Side-chain changes in a minibinder against a bacterial HigA family antidote protein

The starting design is a helical minibinder of 84 residues that rests its first helix, the loop after it and its fifth helix against the target, a bacterial HigA family addiction module antidote protein. All structures and effects described here are predictions from a structural model, plausible but untested by experiment.

Target sequence: MGTMIRKPTHPGAIIRQDYMEPLSLTVTALAAHLGISRKHLSQVLHERASVTSGLALRLAKAFDTTPDLWLNLQRKRDLWEAERDTPGLENVEPLPGLQDIGKELR

Starting design: HGEEAIKKVFDVLIENPGEDLVAALKKVAAKIDEETLEALERFFPEFAEKLKSMPRSDEKWEEVRRLFREAFREFIRRRARRRR

Co-folded model of the target and the binder:
Amino acid sequence: MGTMIRKPTHPGAIIRQDYMEPLSLTVTALAAHLGISRKHLSQVLHERASVTSGLALRLAKAFDTTPDLWLNLQRKRDLWEAERDTPGLENVEPLPGLQDIGKELR
Amino acid sequence: HGEEAIKKVFDVLIENPGEDLVAALKKVAAKIDEETLEALERFFPEFAEKLKSMPRSDEKWEEVRRLFREAFREFIRRRARRRR
């Protein structure tokens, strides 16, 4: 029942393509500026690690964005993956009485 | 301050970089206020023209999407230059 059928873009791709590339930033320079290890940043850029709240705050300061920009990108990716990887989700049904009232009123 | 209006719109759009971006662009085009559109016309005229045209075909919306990505990257470069 998800609204996205396509794999959402990981925030690492936005960092690479829309910030590092136009600003000519290397992984080494950006990691130093953010105060995180090169290894950690590389993992995010290769979509092997998530943007946490702490990293979102660092990215927001570095790139003059809100932290929500980064967290919302990550949240969409996480939900897409969880929809496919959450055992028993298909067994959870709406509680009686909370169904869409619009169906009854038509 | 036209740049701030552009920044607000661009930040919302980059949050939707895949197929959602075309949907986000359609919503922005339908609701864009006059001040923001004038700023876009001044700084990114080709993108603004295509966005304002409200194209009917998915192929033309992909053109608008490509123009947005180019405009966004140039906006980032301009911001970096102004801050020094």

The binder's first helix runs past the target's Asp64, Leu69, Asn72 and Lys76, and the loop lies beside target Arg6 and Thr9. The fifth helix covers a helical stretch of the target from Gln17 to Leu23. Every change is made in the binder, and each mutant is compared with the template, meaning the best design so far.

R73N+I76R alters the fifth helix. Binder Arg73 forms a salt bridge with target Asp18, hydrogen bonds to the Gln17 backbone and leans on Pro22, while binder Ile76 sits against target Tyr19 and Leu23. Computed binding goes down sharply. The mutant has no reliable placement, perhaps because it both removes a charge near an acidic residue and pushes one into a nonpolar patch.

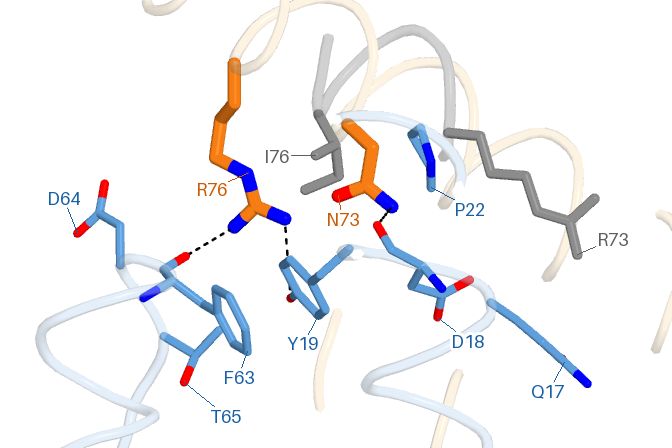
R73N+I76R near target Gln17, Asp18, Tyr19 and Pro22, with old side chains in gray, new ones in orange and target residues in blue. Only one of the repeated predictions is pictured each time, with dashes for its possible hydrogen bonds; the description keeps to bonds found in a majority of the models.

In N16M+R69F, the binder gives up Asn16, a hydrogen-bond partner of target Lys76, and Arg69, which pairs with target Asp18. The modelled interface deteriorates badly, and no dependable arrangement emerges. Neither nonpolar replacement is suited to those polar interactions, although their shares of the loss cannot be separated.

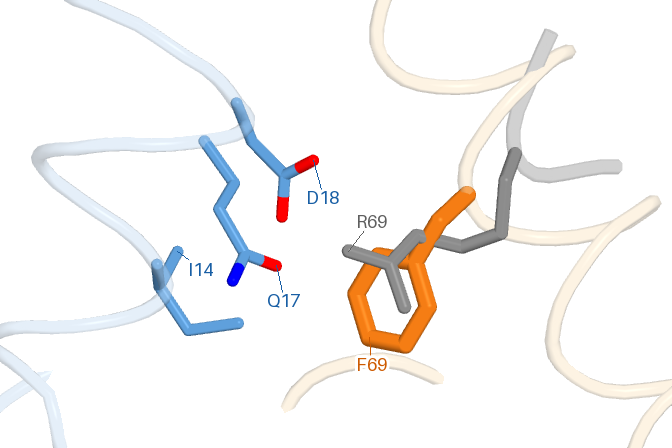
R69F beside target Ile14, Gln17 and Asp18.

N16H+F72S changes the same asparagine along with binder Phe72, whose ring lies against target Asp18 and Tyr19. Computed binding stays about level. His16 keeps the hydrogen bond to target Lys76, Ser72 makes no lasting contact, and binder Arg73 moves its salt bridge from target Asp18 to Glu21. The phenyl ring seems dispensable, at least in this pairing.

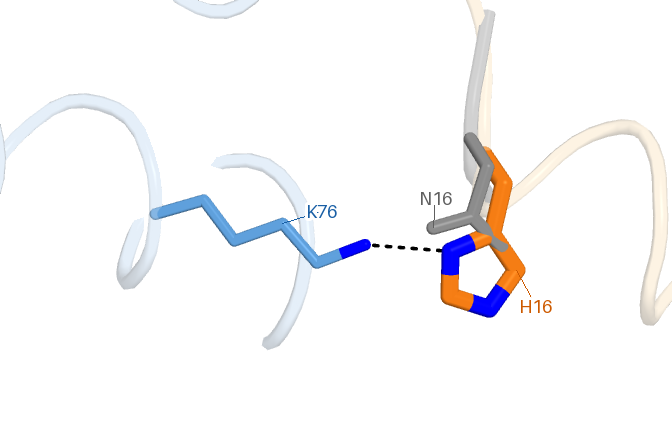
N16H next to target Lys76.

E19G+I76L removes the binder's Glu19 side chain, salt-bridged to target Arg6, and reshapes the residue facing target Tyr19 and Leu23. The pair is expected to hurt. The binder's position becomes uncertain, so contacts cannot show whether the lost charge or the different branching of leucine is responsible.

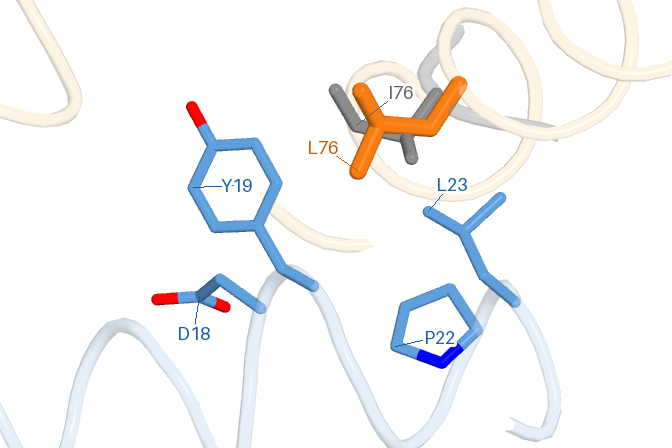
I76L among target Asp18, Tyr19, Pro22 and Leu23.

E15F+R73A involves both contact helices. Binder Glu15 hydrogen bonds to target Asn72 and, through its backbone, to Lys76, while binder Arg73 engages target Gln17, Asp18 and Pro22. Computed binding goes down steeply, leaving no trustworthy model of the complex. The loss of a charged side chain from each helix is a plausible cause.

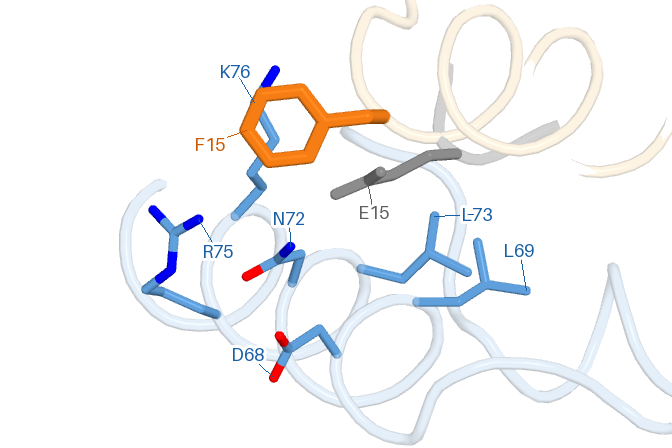
E15F with target Leu69, Asn72, Leu73 and Lys76.

K7L replaces only binder Lys7, which lies along target Asp64 and donates a hydrogen bond to its backbone. This change is expected to hurt a great deal. The binder no longer settles in a definite place, which suggests that the lysine's charged amine helps anchor the first helix in a way leucine cannot.

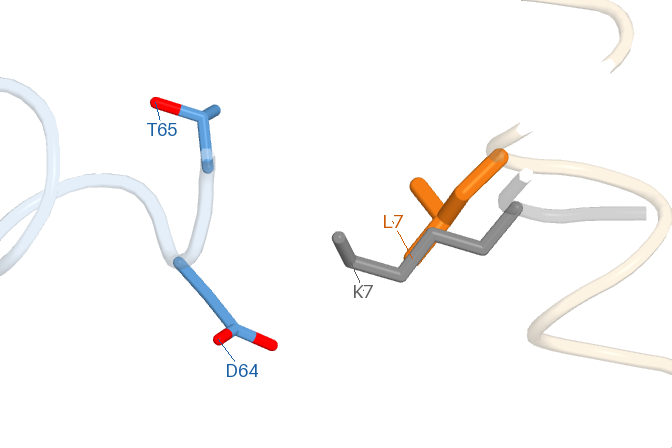
K7L overlaid on the template's pose, near target Asp64 and Thr65.

E19G+S53E takes away the glutamate paired with target Arg6 and changes binder Ser53, a fourth-helix residue with no persistent target contact. The modelled interface is essentially as good as before. Gly19 only grazes target Met4 and Arg6, so the salt bridge appears unnecessary. That casts suspicion on I76L in the earlier pair, without isolating it.

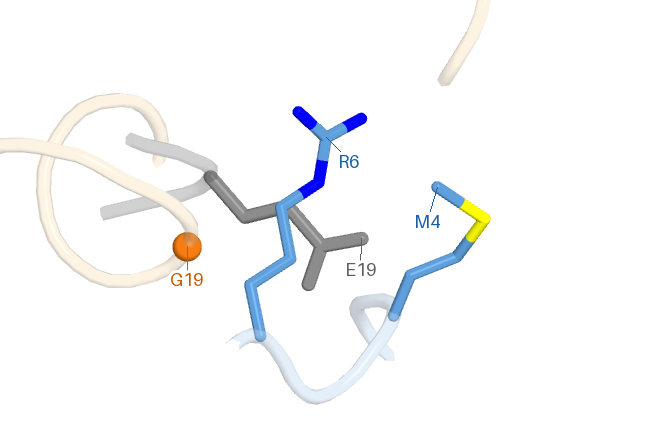
E19G near target Met4 and Arg6.

R73K puts lysine in place of the arginine that reaches target Gln17, Asp18 and Pro22. Computed binding hardly moves. Lys73 retains only the contact with target Pro22, so the arginine's particular hydrogen bond and salt bridge look replaceable when a long, positive side chain remains.

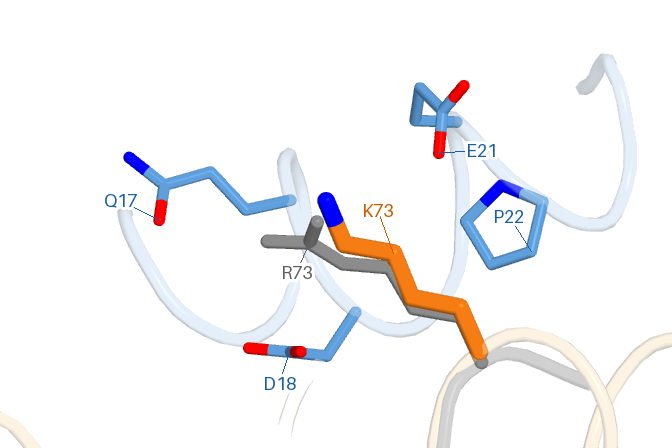
R73K with target Gln17, Asp18, Glu21 and Pro22.

E15I+R73F places hydrophobic residues where the binder's glutamate meets target Asn72 and its arginine meets target Asp18. The modelled interface deteriorates severely. There is no secure pose to inspect, but both side chains probably suit these polar surroundings poorly.

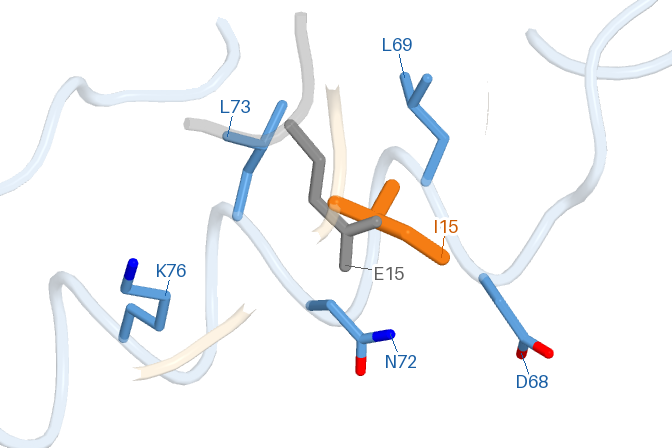
E15I beside target Asp68, Leu69, Asn72 and Lys76.

R73M+R79N replaces the binder arginine at target Asp18 and Pro22, along with binder Arg79, which just brushes target Asp64. Computed binding goes down by a wide margin, and the docking becomes unreliable. Methionine preserves much of arginine's length, so the loss of positive charge from this helix is a likelier explanation than reach.

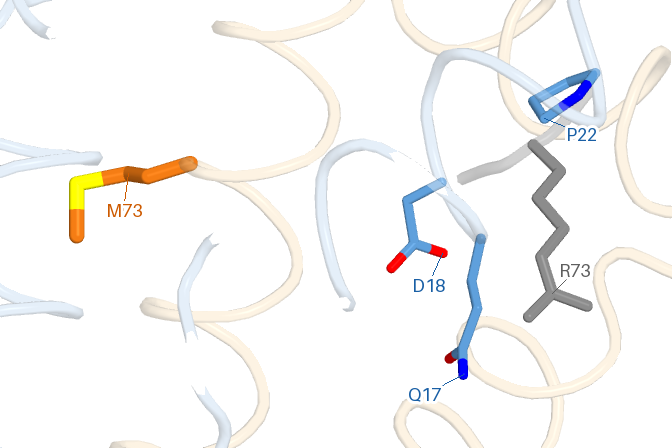
R73M superimposed on the template's pose, with target Gln17, Asp18 and Pro22.

With R73L, the only change is to the arginine facing target Gln17, Asp18 and Pro22. It is expected to hurt greatly, and the binder cannot be placed with confidence. Since lysine is tolerated, the position probably needs a positive charge near the target's acidic Asp18 and Glu21. This reading also fits every paired change that neutralizes it.

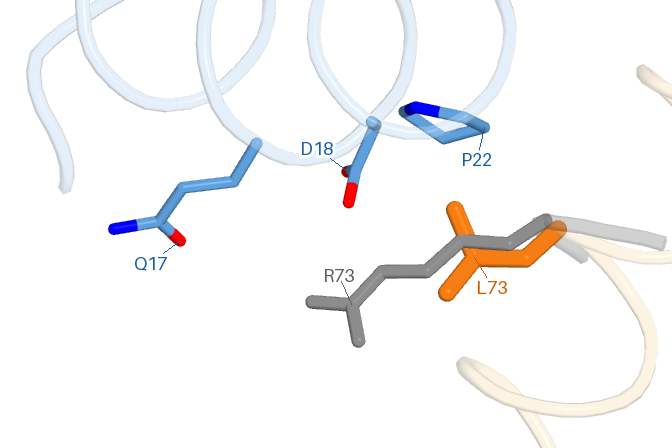
R73L facing target Gln17, Asp18 and Pro22.

D11N turns binder Asp11, which rests on target Leu69, into its amide. Computed binding goes down, and the pose is no longer well defined. The original contact does not explain this, as the two side chains are nearly the same size.

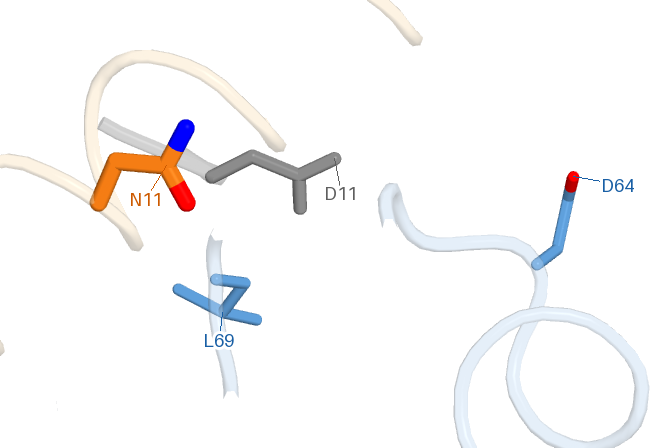
D11N near target Asp64 and Leu69.

G18W introduces tryptophan at binder Gly18, a loop residue in glancing contact with target Thr9. The modelled interface deteriorates greatly, with no convincing fit. There may be too little room for the ring, or the loop may need a backbone shape that favors glycine.

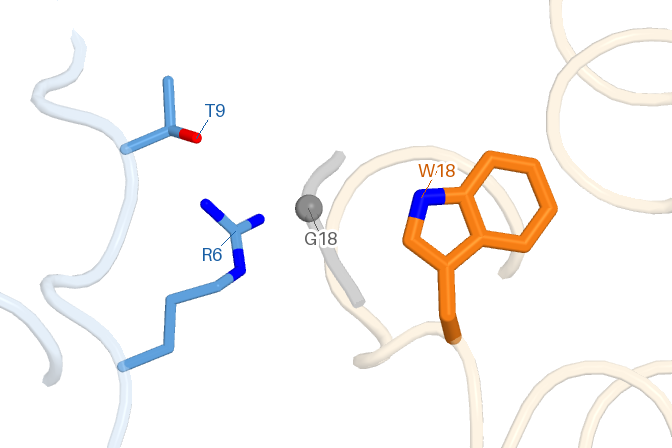
G18W laid over the template's pose, beside target Arg6 and Thr9.

E15Y+E19Q exchanges the binder glutamates that meet target Asn72 and Arg6, respectively. Together the changes are expected to hurt, and the binder's placement is doubtful. Every hydrophobic or aromatic replacement of binder Glu15 has accompanied a loss, which hints that its hydrogen bond or charge matters, though none was made alone.

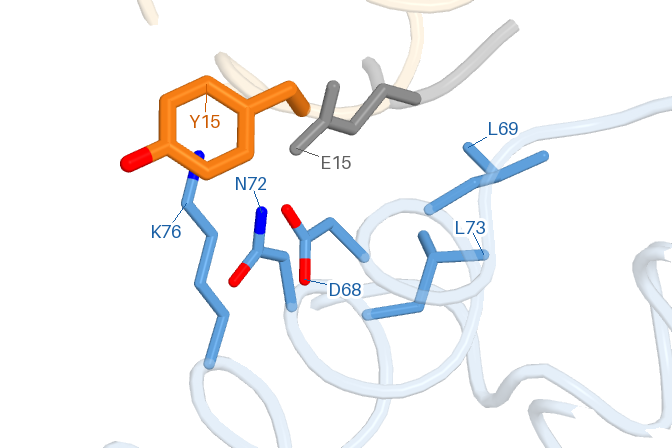
E15Y among target Leu69, Asn72, Leu73 and Lys76.

P17D+L21Q changes binder Pro17, nestled against target Thr9, Ile14 and Leu73, and binder Leu21, which has no stable contact with the target. The modelled interface improves, and this mutant becomes the template. Asp17 hydrogen bonds to target Thr9 while staying against Thr9 and Ile14. Target Arg6 switches its salt bridge from binder Glu19 to Glu62, and Glu19 now touches target Ile5. The new hydrogen bond is an attractive explanation, but Gln21 could contribute indirectly.

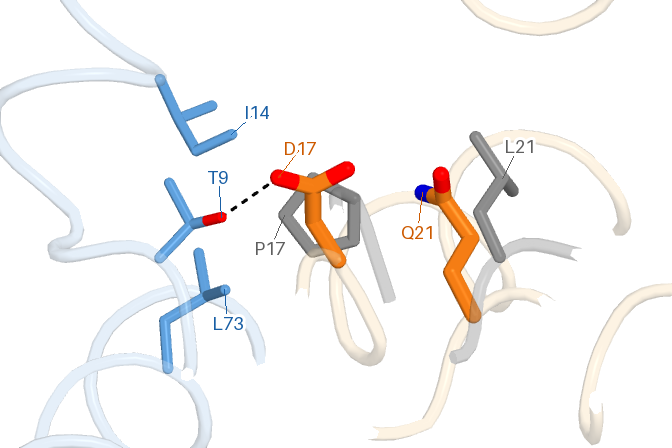
P17D+L21Q with target Thr9, Ile14 and Leu73.

V9I+F72H enlarges binder Val9, which makes no regular target contact, and replaces the phenyl ring lying on target Asp18 and Tyr19. Computed binding goes up, so both changes are carried forward. His72 keeps the ring's contacts and adds a hydrogen bond to target Asp18. Binder Arg69 gains a hydrogen bond to target Gln17, and binder Arg73 trades target Asp18 for Glu21 as its salt-bridge partner. A polar ring probably suits this acidic spot, although Ile9 may share the credit.

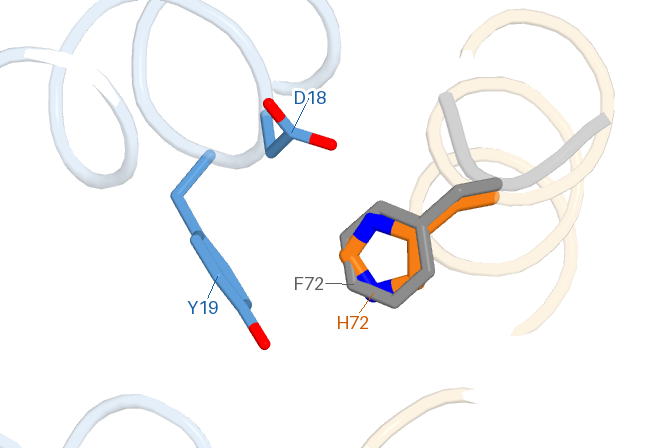
F72H against target Asp18 and Tyr19.

D17E+H72Y enlarges two recently changed residues. In the template, binder Asp17 hydrogen bonds to target Thr9 through both side chain and backbone, and binder His72 bonds to target Asp18. The modelled interface deteriorates. Glu17 still touches target Thr9 and Ile14 but loses the hydrogen bonds, while Tyr72 bonds to target Tyr19 instead of Asp18. Binder Arg73 returns its salt bridge to target Asp18. The longer side chains may overshoot their former partners.

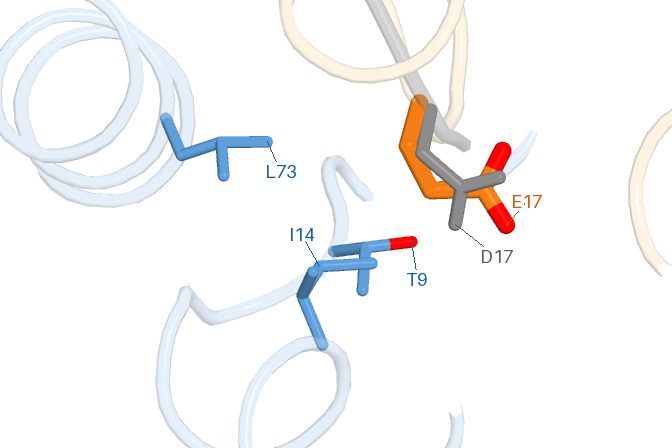
D17E beside target Thr9, Ile14 and Leu73.

E19G is now made alone, in a template where binder Glu19 rests against target Arg6 without a salt bridge. The change is expected to help, and it joins the template. Gly19 forms a backbone-to-backbone hydrogen bond with target Arg6, and binder Glu62 comes against target Met4. Glycine probably lets the altered loop approach more closely. Its earlier pairings brought no gain, so the benefit may depend on the changes adopted since.

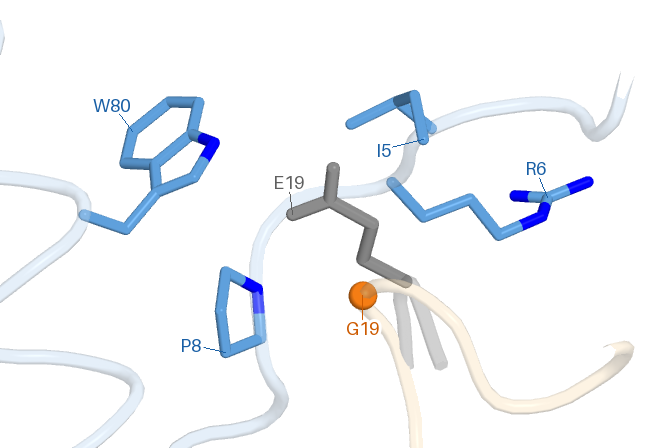
E19G with target Ile5, Arg6, Pro8 and Trp80.

D17A+R73D trims the binder aspartate bonded to target Thr9 and reverses the charge of binder Arg73, which now lies against target Asp18 and Pro22. Computed binding goes down drastically. The binder adopts a different pose, with Ala17 lacking a consistent partner and Asp73 hydrogen bonding to target Thr66. Loss of the loop's anchor and repulsion from the target's acidic helix could both drive the move.

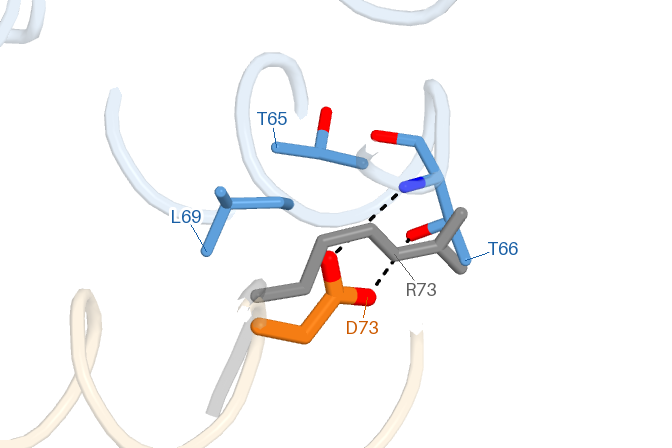
R73D near target Thr65, Thr66 and Leu69, with the old binder laid onto the new pose.

The best design overall is V9I+P17D+E19G+L21Q+F72H. Its computed binding is far above that of the starting design, and its interface is predicted with confidence.

Final design: HGEEAIKKIFDVLIENDGGDQVAALKKVAAKIDEETLEALERFFPEFAEKLKSMPRSDEKWEEVRRLFREAHREFIRRRARRRR

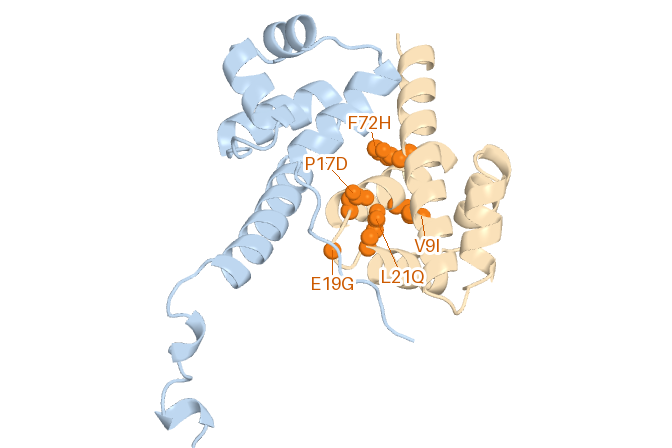
The whole final complex, with the target in pale blue, the binder in pale orange and side chains that differ from the start as orange spheres.

On the binder's first helix, the predictions favor keeping Lys7 at target Asp64, Asp11 at target Leu69 and probably Glu15 at target Asn72. Binder Ile14, never varied, supplies nonpolar contact with target Ile14 and Leu69, and position 16 appears to suit a hydrogen-bond partner for target Lys76. In the loop they favor a short aspartate at 17 to bond with target Thr9, followed by glycines at 18 and 19 that let the backbone meet target Arg6.

On the fifth helix, the favored arrangement sets binder Arg69 and His72 against target Asp18, a positive side chain at 73, and Ile76 on target Tyr19 and Leu23, with binder Glu62 pairing with target Arg6. Single changes argue most directly against leucine at binder positions 7 or 73, tryptophan at 18 and asparagine at 11. Paired changes suggest, less firmly, avoiding hydrophobic replacements at 15, 16 and 69, a longer or shorter residue at 17, and replacement of Ile76.